Client: An arginine on a loop of my target, the outer-membrane lipoprotein LolB from Sphaerotilaceae, faces both acidic and basic side chains of my 94-residue minibinder.

The target sequence is: MRRRQFHLGALAVLGATALAGCSSVPRASGADAAALAQAPRLTGKFGLIVPAGPGGQPRGQNVNASFELLGDPRRGQLEMSTPMGSLVARVSWQPGSAWVKTPDGDRAYDDIDALTQELLGEALPVQALFDWLRGRPWPQAPSRAADGTGFQQLGWQVDLRRFGDQLISAQRLNPNGSEPLATLRLKLDAPVSP

The starting binder is: GITPSIPSGSVVIRVVGGKVTATVDFVDDRLKAEPKGVEFDSADEADLIQIVYDEDDPDDRYLVKAKLYDVVPVKGPTIFEVQRTEILSVRRLN

Consultant: That is the target's Arg162, which forms salt bridges with binder Asp28 and Asp29 and lies close to binder Arg30. The site also spans target strands carrying Ile49, Asn62, Asn64 and Arg185. Every structure and every effect on binding here is computed by a predictive model rather than measured.

Client: Call the best design so far the reference, and take each mutant as built on it. Do aspartate in place of Ile6 and leucine in place of Pro7 disrupt the binder's association with the target?

Consultant: No, predicted association is greatly promoted, and this mutant becomes the reference. Ile6 only grazes target Ile49 and Asn62, whereas Asp6 forms a salt bridge with target Arg185. Leu7 gives up proline's packing against Ile49. The binder shifts, its Ser5 gaining a backbone hydrogen bond to Arg185 and its Ser8 losing a bond to Asn62. The charge pairing plausibly helps, but neither substitution is seen alone.

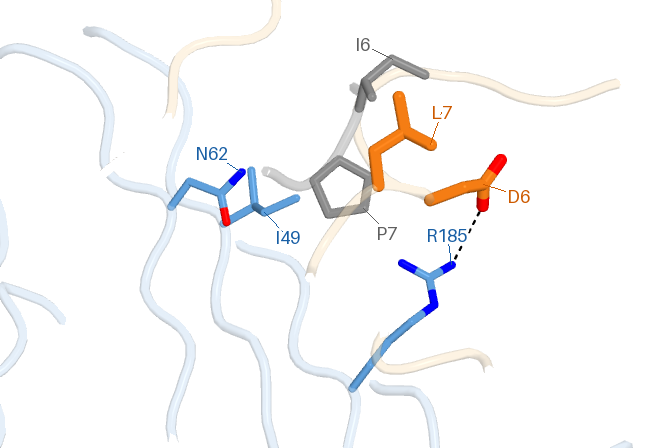
Aspartate in place of Ile6 and leucine in place of Pro7, with old side chains gray, new ones orange, and target Ile49, Asn62 and Arg185 blue. Only one of the repeated predictions is pictured each time, with dashes for its possible hydrogen bonds; the description keeps to bonds found in a majority of the models.

Client: Does alanine in place of Asp29 make the binder stick better?

Consultant: No, it makes predicted binding worse. In the reference, Asp29 forms a salt bridge with target Lys187. Alanine is uncharged and hardly reaches that lysine, so the lost pairing is the likely cost.

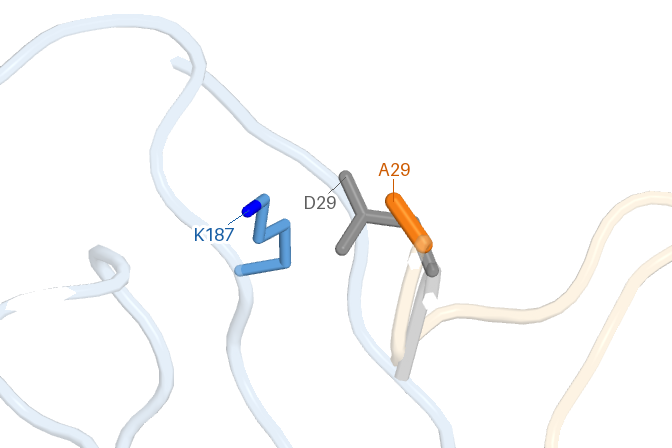
Alanine in place of Asp29, with target Lys187.

Client: Do phenylalanine in place of Ser8 and arginine in place of Gln83 weaken or strengthen the grip?

Consultant: They weaken the modelled grip. Ser8 rests against target Gly47, while the ring spreads over target Gly47 to Ile49 and Thr183 to Arg185. Arg83 trades glutamine's glancing contacts for packing against target Thr82. Contact increases, so it does not readily explain the decline.

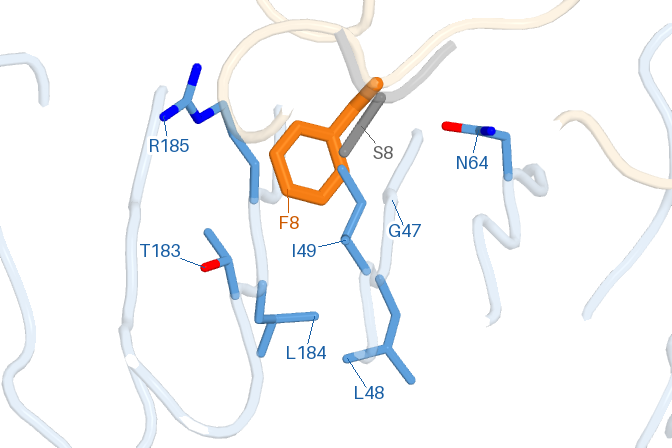
Phenylalanine in place of Ser8, with target Gly47, Ile49, Thr183 and Arg185.

Client: Does the mutant with proline in place of Asp6 and phenylalanine in place of Gly9 outperform the reference?

Consultant: No, it is predicted to underperform. Pro6 lies against target Ile49 and Thr183 and makes a backbone hydrogen bond to target Arg185, but the salt bridge goes, as does binder Ser5's bond to that arginine. Phe9 keeps glycine's backbone bond to target Asn64. Losing the charge may matter, though either substitution could be responsible.

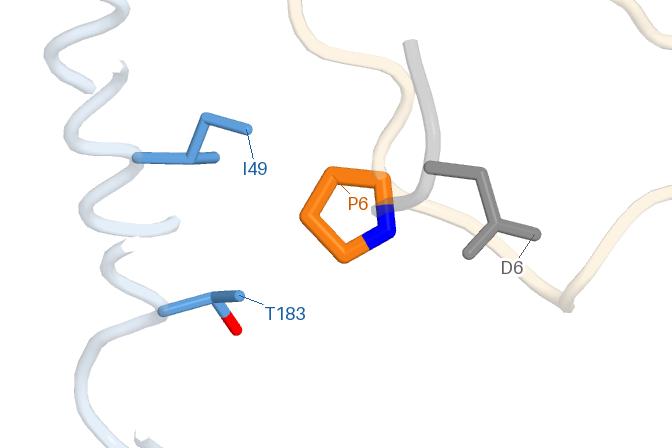
Proline in place of Asp6, with target Ile49 and Thr183 and the old binder laid onto the new pose.

Client: Do serine in place of Gly9 and arginine in place of Tyr69 disrupt association?

Consultant: Yes, predicted association suffers. Ser9 retains the backbone bond to target Asn64. Tyr69 leans on target Arg59, whereas Arg69 finds no lasting partner, perhaps because like charges repel. Binder Val27 also leaves target Phe46, although binder Thr85 gains a backbone bond to target Asn62. The blame cannot be divided between the substitutions.

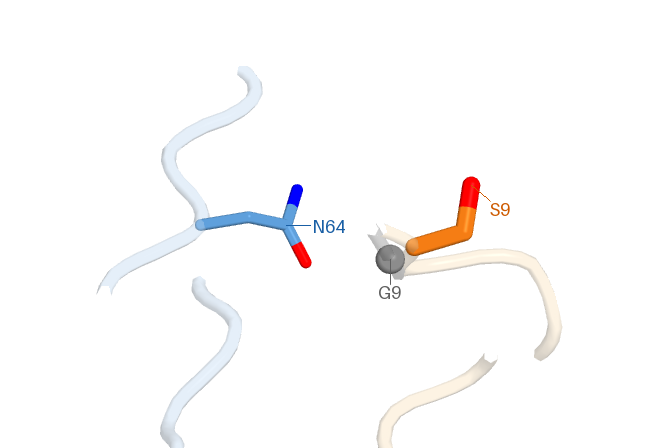
Serine in place of Gly9, with target Asn64.

Client: Do tryptophan in place of Asp70 and asparagine in place of Arg84 make the binder stick better?

Consultant: Yes, they improve predicted binding, and both carry forward. Arg84 contacts target His7 but sits near the similarly charged target Arg59. Neutral Asn84 instead hydrogen-bonds to the backbone of target Asn62. Trp70 exchanges aspartate's packing against His7 for light contact with target Arg4 and Gln5, and binder Ser8 now meets target Ile49. Relief of repulsion is a reasonable guess, though this pair cannot establish it.

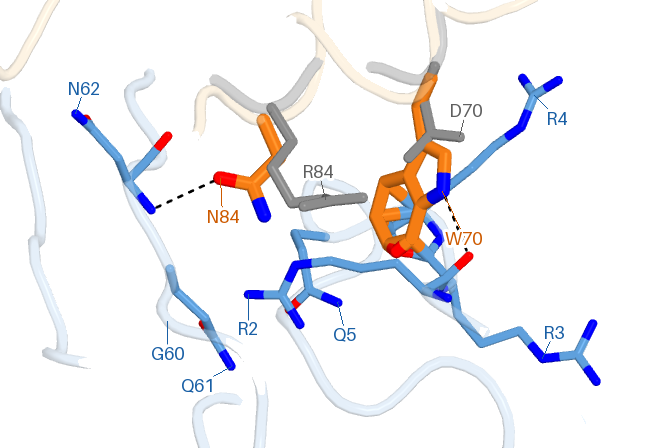
Tryptophan in place of Asp70 and asparagine in place of Arg84, with target Arg4, Gln5, Gln61 and Asn62.

Client: Do tyrosine in place of Ser5 and serine in place of Asn84 weaken or strengthen the grip?

Consultant: Neither, the computed grip is essentially unchanged, so the reference stands. Tyr5 keeps the backbone bond to target Arg185, adding a hydrogen bond to target Glu179 and packing against target Pro180. Ser84 loses asparagine's bond to target Asn62. Gain and loss may cancel, or both may be small.

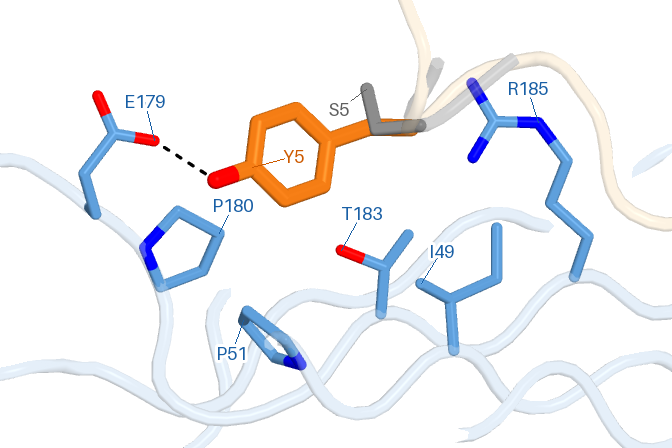
Tyrosine in place of Ser5, with target Glu179, Pro180 and Arg185.

Client: Does the mutant with tyrosine in place of Ile87 outperform the reference?

Consultant: No, it is predicted to underperform by a wide margin. Ile87 only brushes target Asn62, and the mutant cannot be placed reliably on the target, so contacts offer no explanation. Isoleucine suits strands, and a bulky ring might disturb the binder's own structure there.

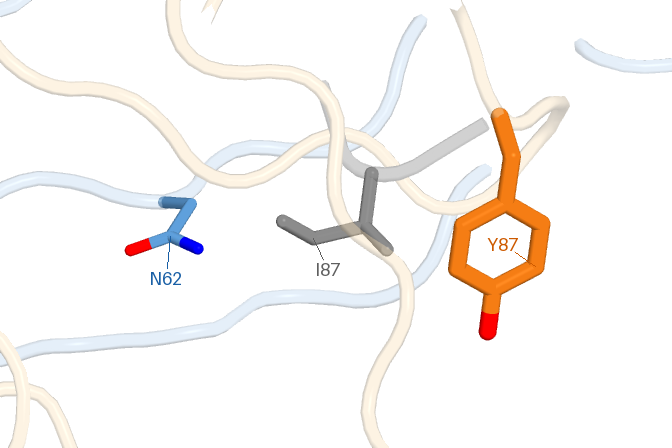
Tyrosine in place of Ile87, laid onto the reference pose, with target Asn62.

Client: Does alanine in place of Asp28 disrupt association?

Consultant: Yes, predicted association is severely disrupted. From its loop, Asp28 forms a salt bridge with target Arg162 and rests against target Leu167. With alanine, no dependable arrangement of the complex emerges. Since this is a lone substitution, it suggests that the aspartate is an anchor.

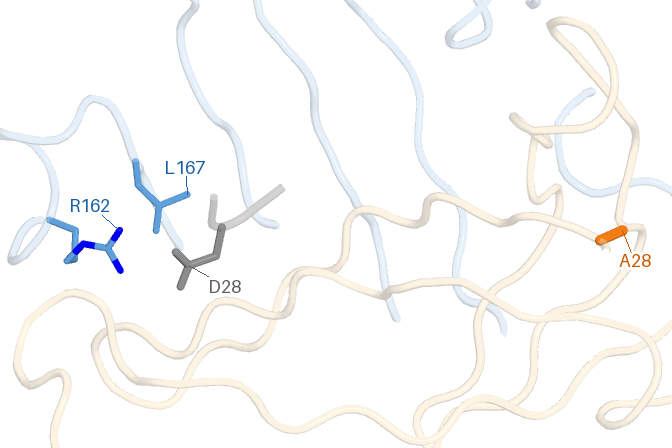
Alanine in place of Asp28, laid onto the reference pose, with target Arg162 and Leu167.

Client: Does serine in place of Thr85 weaken or strengthen the grip?

Consultant: It greatly strengthens the predicted grip, giving a new reference. Both residues pair backbone to backbone with target Asn62, but where threonine packs against that asparagine, serine hydrogen-bonds to it. Shedding the methyl group may let the hydroxyl orient better on this strand. Elsewhere, binder Glu45 gains a salt bridge with target Arg59, binder Tyr69 bonds to the backbone of target Gly60, and binder Trp70 settles against target His7.

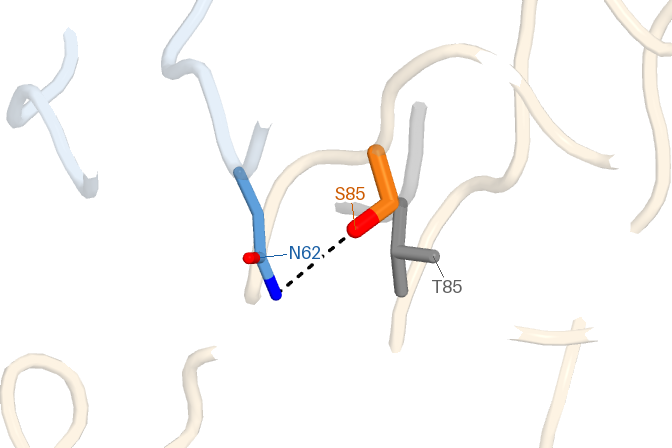
Serine in place of Thr85, with target Asn62.

Client: Does the mutant with aspartate back in place of Trp70 outperform the reference?

Consultant: No, predicted performance is on par, and Trp70 stays. Aspartate has no steady target contact, so the packing against target His7 disappears, along with binder Gln83's against target Phe6. Those contacts look dispensable, which hints that binder Asn84 accounts for the earlier joint gain.

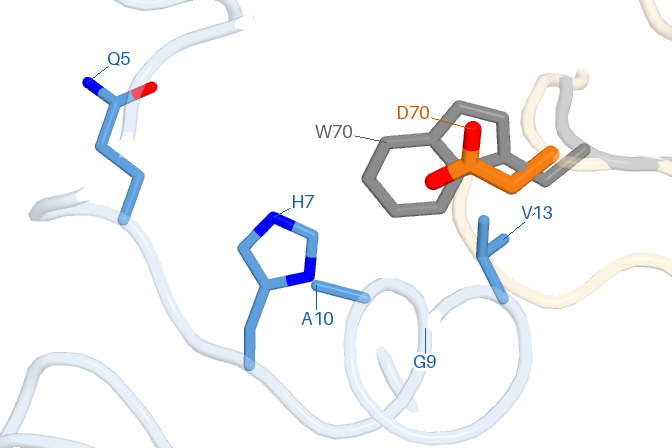
Aspartate in place of Trp70, with target Gln5 and His7.

Client: Do valine in place of Asp28 and arginine in place of Glu81 disrupt association?

Consultant: Yes, modelled association is badly disrupted. The mutant has no trustworthy placement, so only the old contacts can guide us. Valine cannot reproduce the salt bridge to target Arg162. Glu81 hydrogen-bonds to target Thr82 and the backbone of target Met84, and arginine swaps an acceptor for a donor. Losing Asp28 could be enough, so the cost at position 81 remains uncertain.

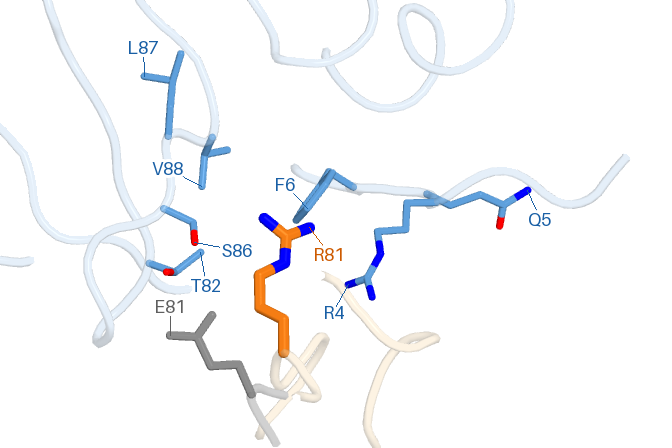
Arginine in place of Glu81, laid onto the reference pose, with target Phe6, Thr82 and Ser86.

Client: Do serine in place of Gly9 and asparagine in place of Glu86 make the binder stick better?

Consultant: No, they make predicted binding much worse. Gly9 now makes backbone bonds to target Asn62 and Asn64, and serine keeps only the latter. Glu86 lies along target Arg59 and bonds to the backbone of target Gly60, while the shorter, neutral asparagine scarcely reaches that loop. Binder Phe26 also loses its backbone bond to target Lys45. Either substitution could contribute.

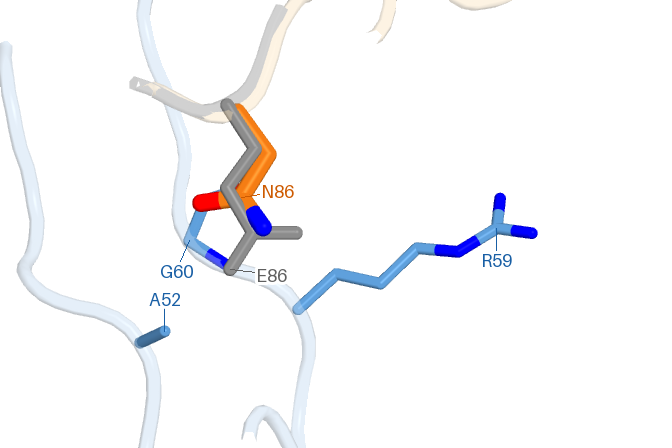
Asparagine in place of Glu86, with target Ala52, Arg59 and Gly60.

Client: Do methionines in place of Leu7 and Val27 weaken or strengthen the grip?

Consultant: They are expected to weaken it. Met7 keeps the backbone bond to target Asn62. Met27 keeps valine's packing against target Phe46 and Arg185 to Lys187, and adds target Lys45. However, binder Ser8 leaves target Gly47 and Ile49, and binder Phe26 loses its bond to Lys45. One or both longer side chains may displace their neighbours.

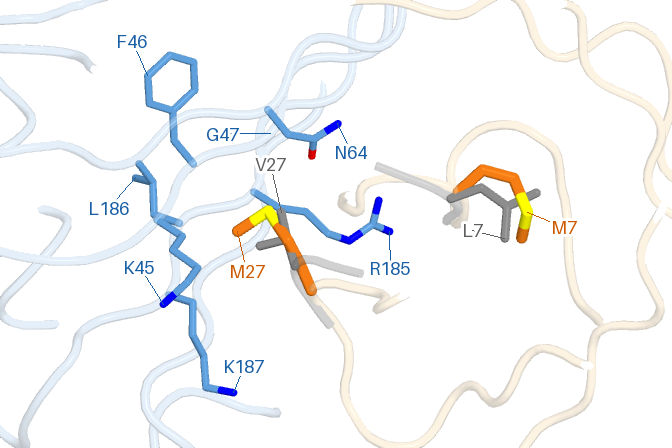
Methionines in place of Leu7 and Val27, with target Lys45, Phe46, Arg185 and Lys187.

Client: Does the mutant with aspartate in place of Trp70 and arginine in place of Gln83 outperform the reference?

Consultant: No, its computed performance is on par, and neither is kept. Position 70 again loses target His7, while position 83 moves from target Phe6 to target Thr82. Tolerance of Arg83 here casts suspicion on binder Phe8 in the earlier pair, although the reference differs.

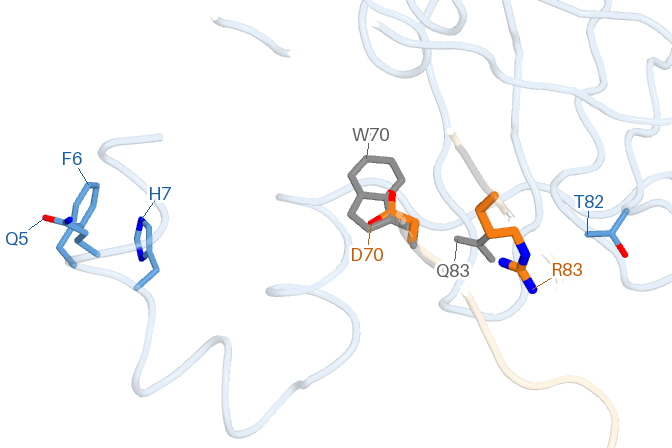
Aspartate in place of Trp70 and arginine in place of Gln83, with target Phe6, His7 and Thr82.

Client: Do tyrosines in place of Ser8 and Gly9 disrupt association?

Consultant: Yes, predicted association falls sharply. Tyr8 abandons serine's packing against target Gly47 and Ile49 and takes over the backbone bond to target Asn64. Tyr9 loses glycine's backbone bonds, instead meeting target Lys45, Ala65 and Pro83 and hydrogen-bonding to target Ser66. The rings seem to push this segment out of register with the target strand.

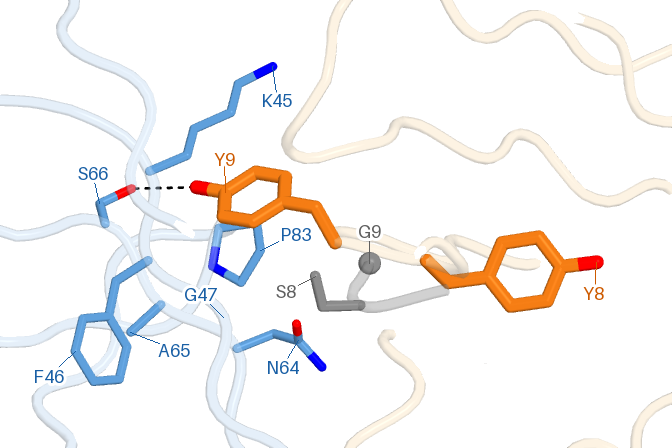
Tyrosines in place of Ser8 and Gly9, with target Lys45, Asn64, Ser66 and Pro83.

Client: Does tryptophan in place of Pro4 make the binder stick better?

Consultant: No, predicted binding stays roughly where it is, and Pro4 remains. Proline just skims target Ile49, whereas tryptophan packs against it and target Pro51. Extra nonpolar contact from this loop apparently adds little.

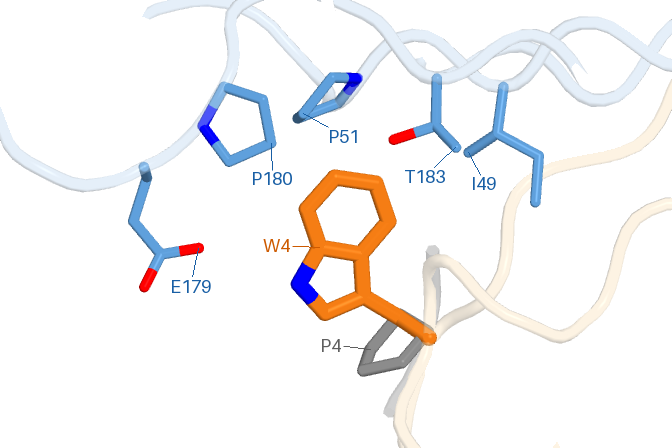
Tryptophan in place of Pro4, with target Ile49 and Pro51.

Client: Which design comes out best overall?

Consultant: The one carrying Asp6, Leu7, Trp70, Asn84 and Ser85. It is predicted to bind far better than the starting binder, and its interface is modelled with confidence.

Its sequence is: GITPSDLSGSVVIRVVGGKVTATVDFVDDRLKAEPKGVEFDSADEADLIQIVYDEDDPDDRYLVKAKLYWVVPVKGPTIFEVQNSEILSVRRLN

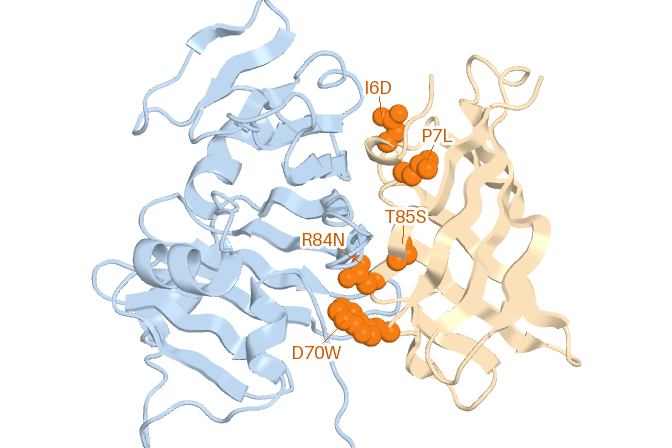
The final complex, with the target pale blue, the binder pale orange, and side chains that differ from the start as orange spheres.

Client: What does this target want from a binder?

Consultant: The predictions favor acidic side chains facing its basic ones. The clearest case is binder Asp28 against target Arg162, followed by binder Asp29 against target Lys187 and probably binder Asp6 against target Arg185. Around target Arg59, the favored binder offers Glu45, Tyr69, Glu86 and a neutral residue at 84, and paired substitutions suggest keeping arginine away.

Along target Asn62 and Asn64, the predictions favor small residues that permit close hydrogen bonding: serine at binder position 85 and, less certainly, glycine at 9 beside serine at 8. Compact binder Val27 supplies packing, and binder Glu81 holds the target loop at Thr82 and Met84. Binder positions 4, 70 and 83 appear tolerant.

They argue against removing the charge at binder positions 28 or 29, putting tyrosine at 87, or crowding 8 and 9 with aromatic rings. On this surface, touching more of the target does not by itself improve predicted binding.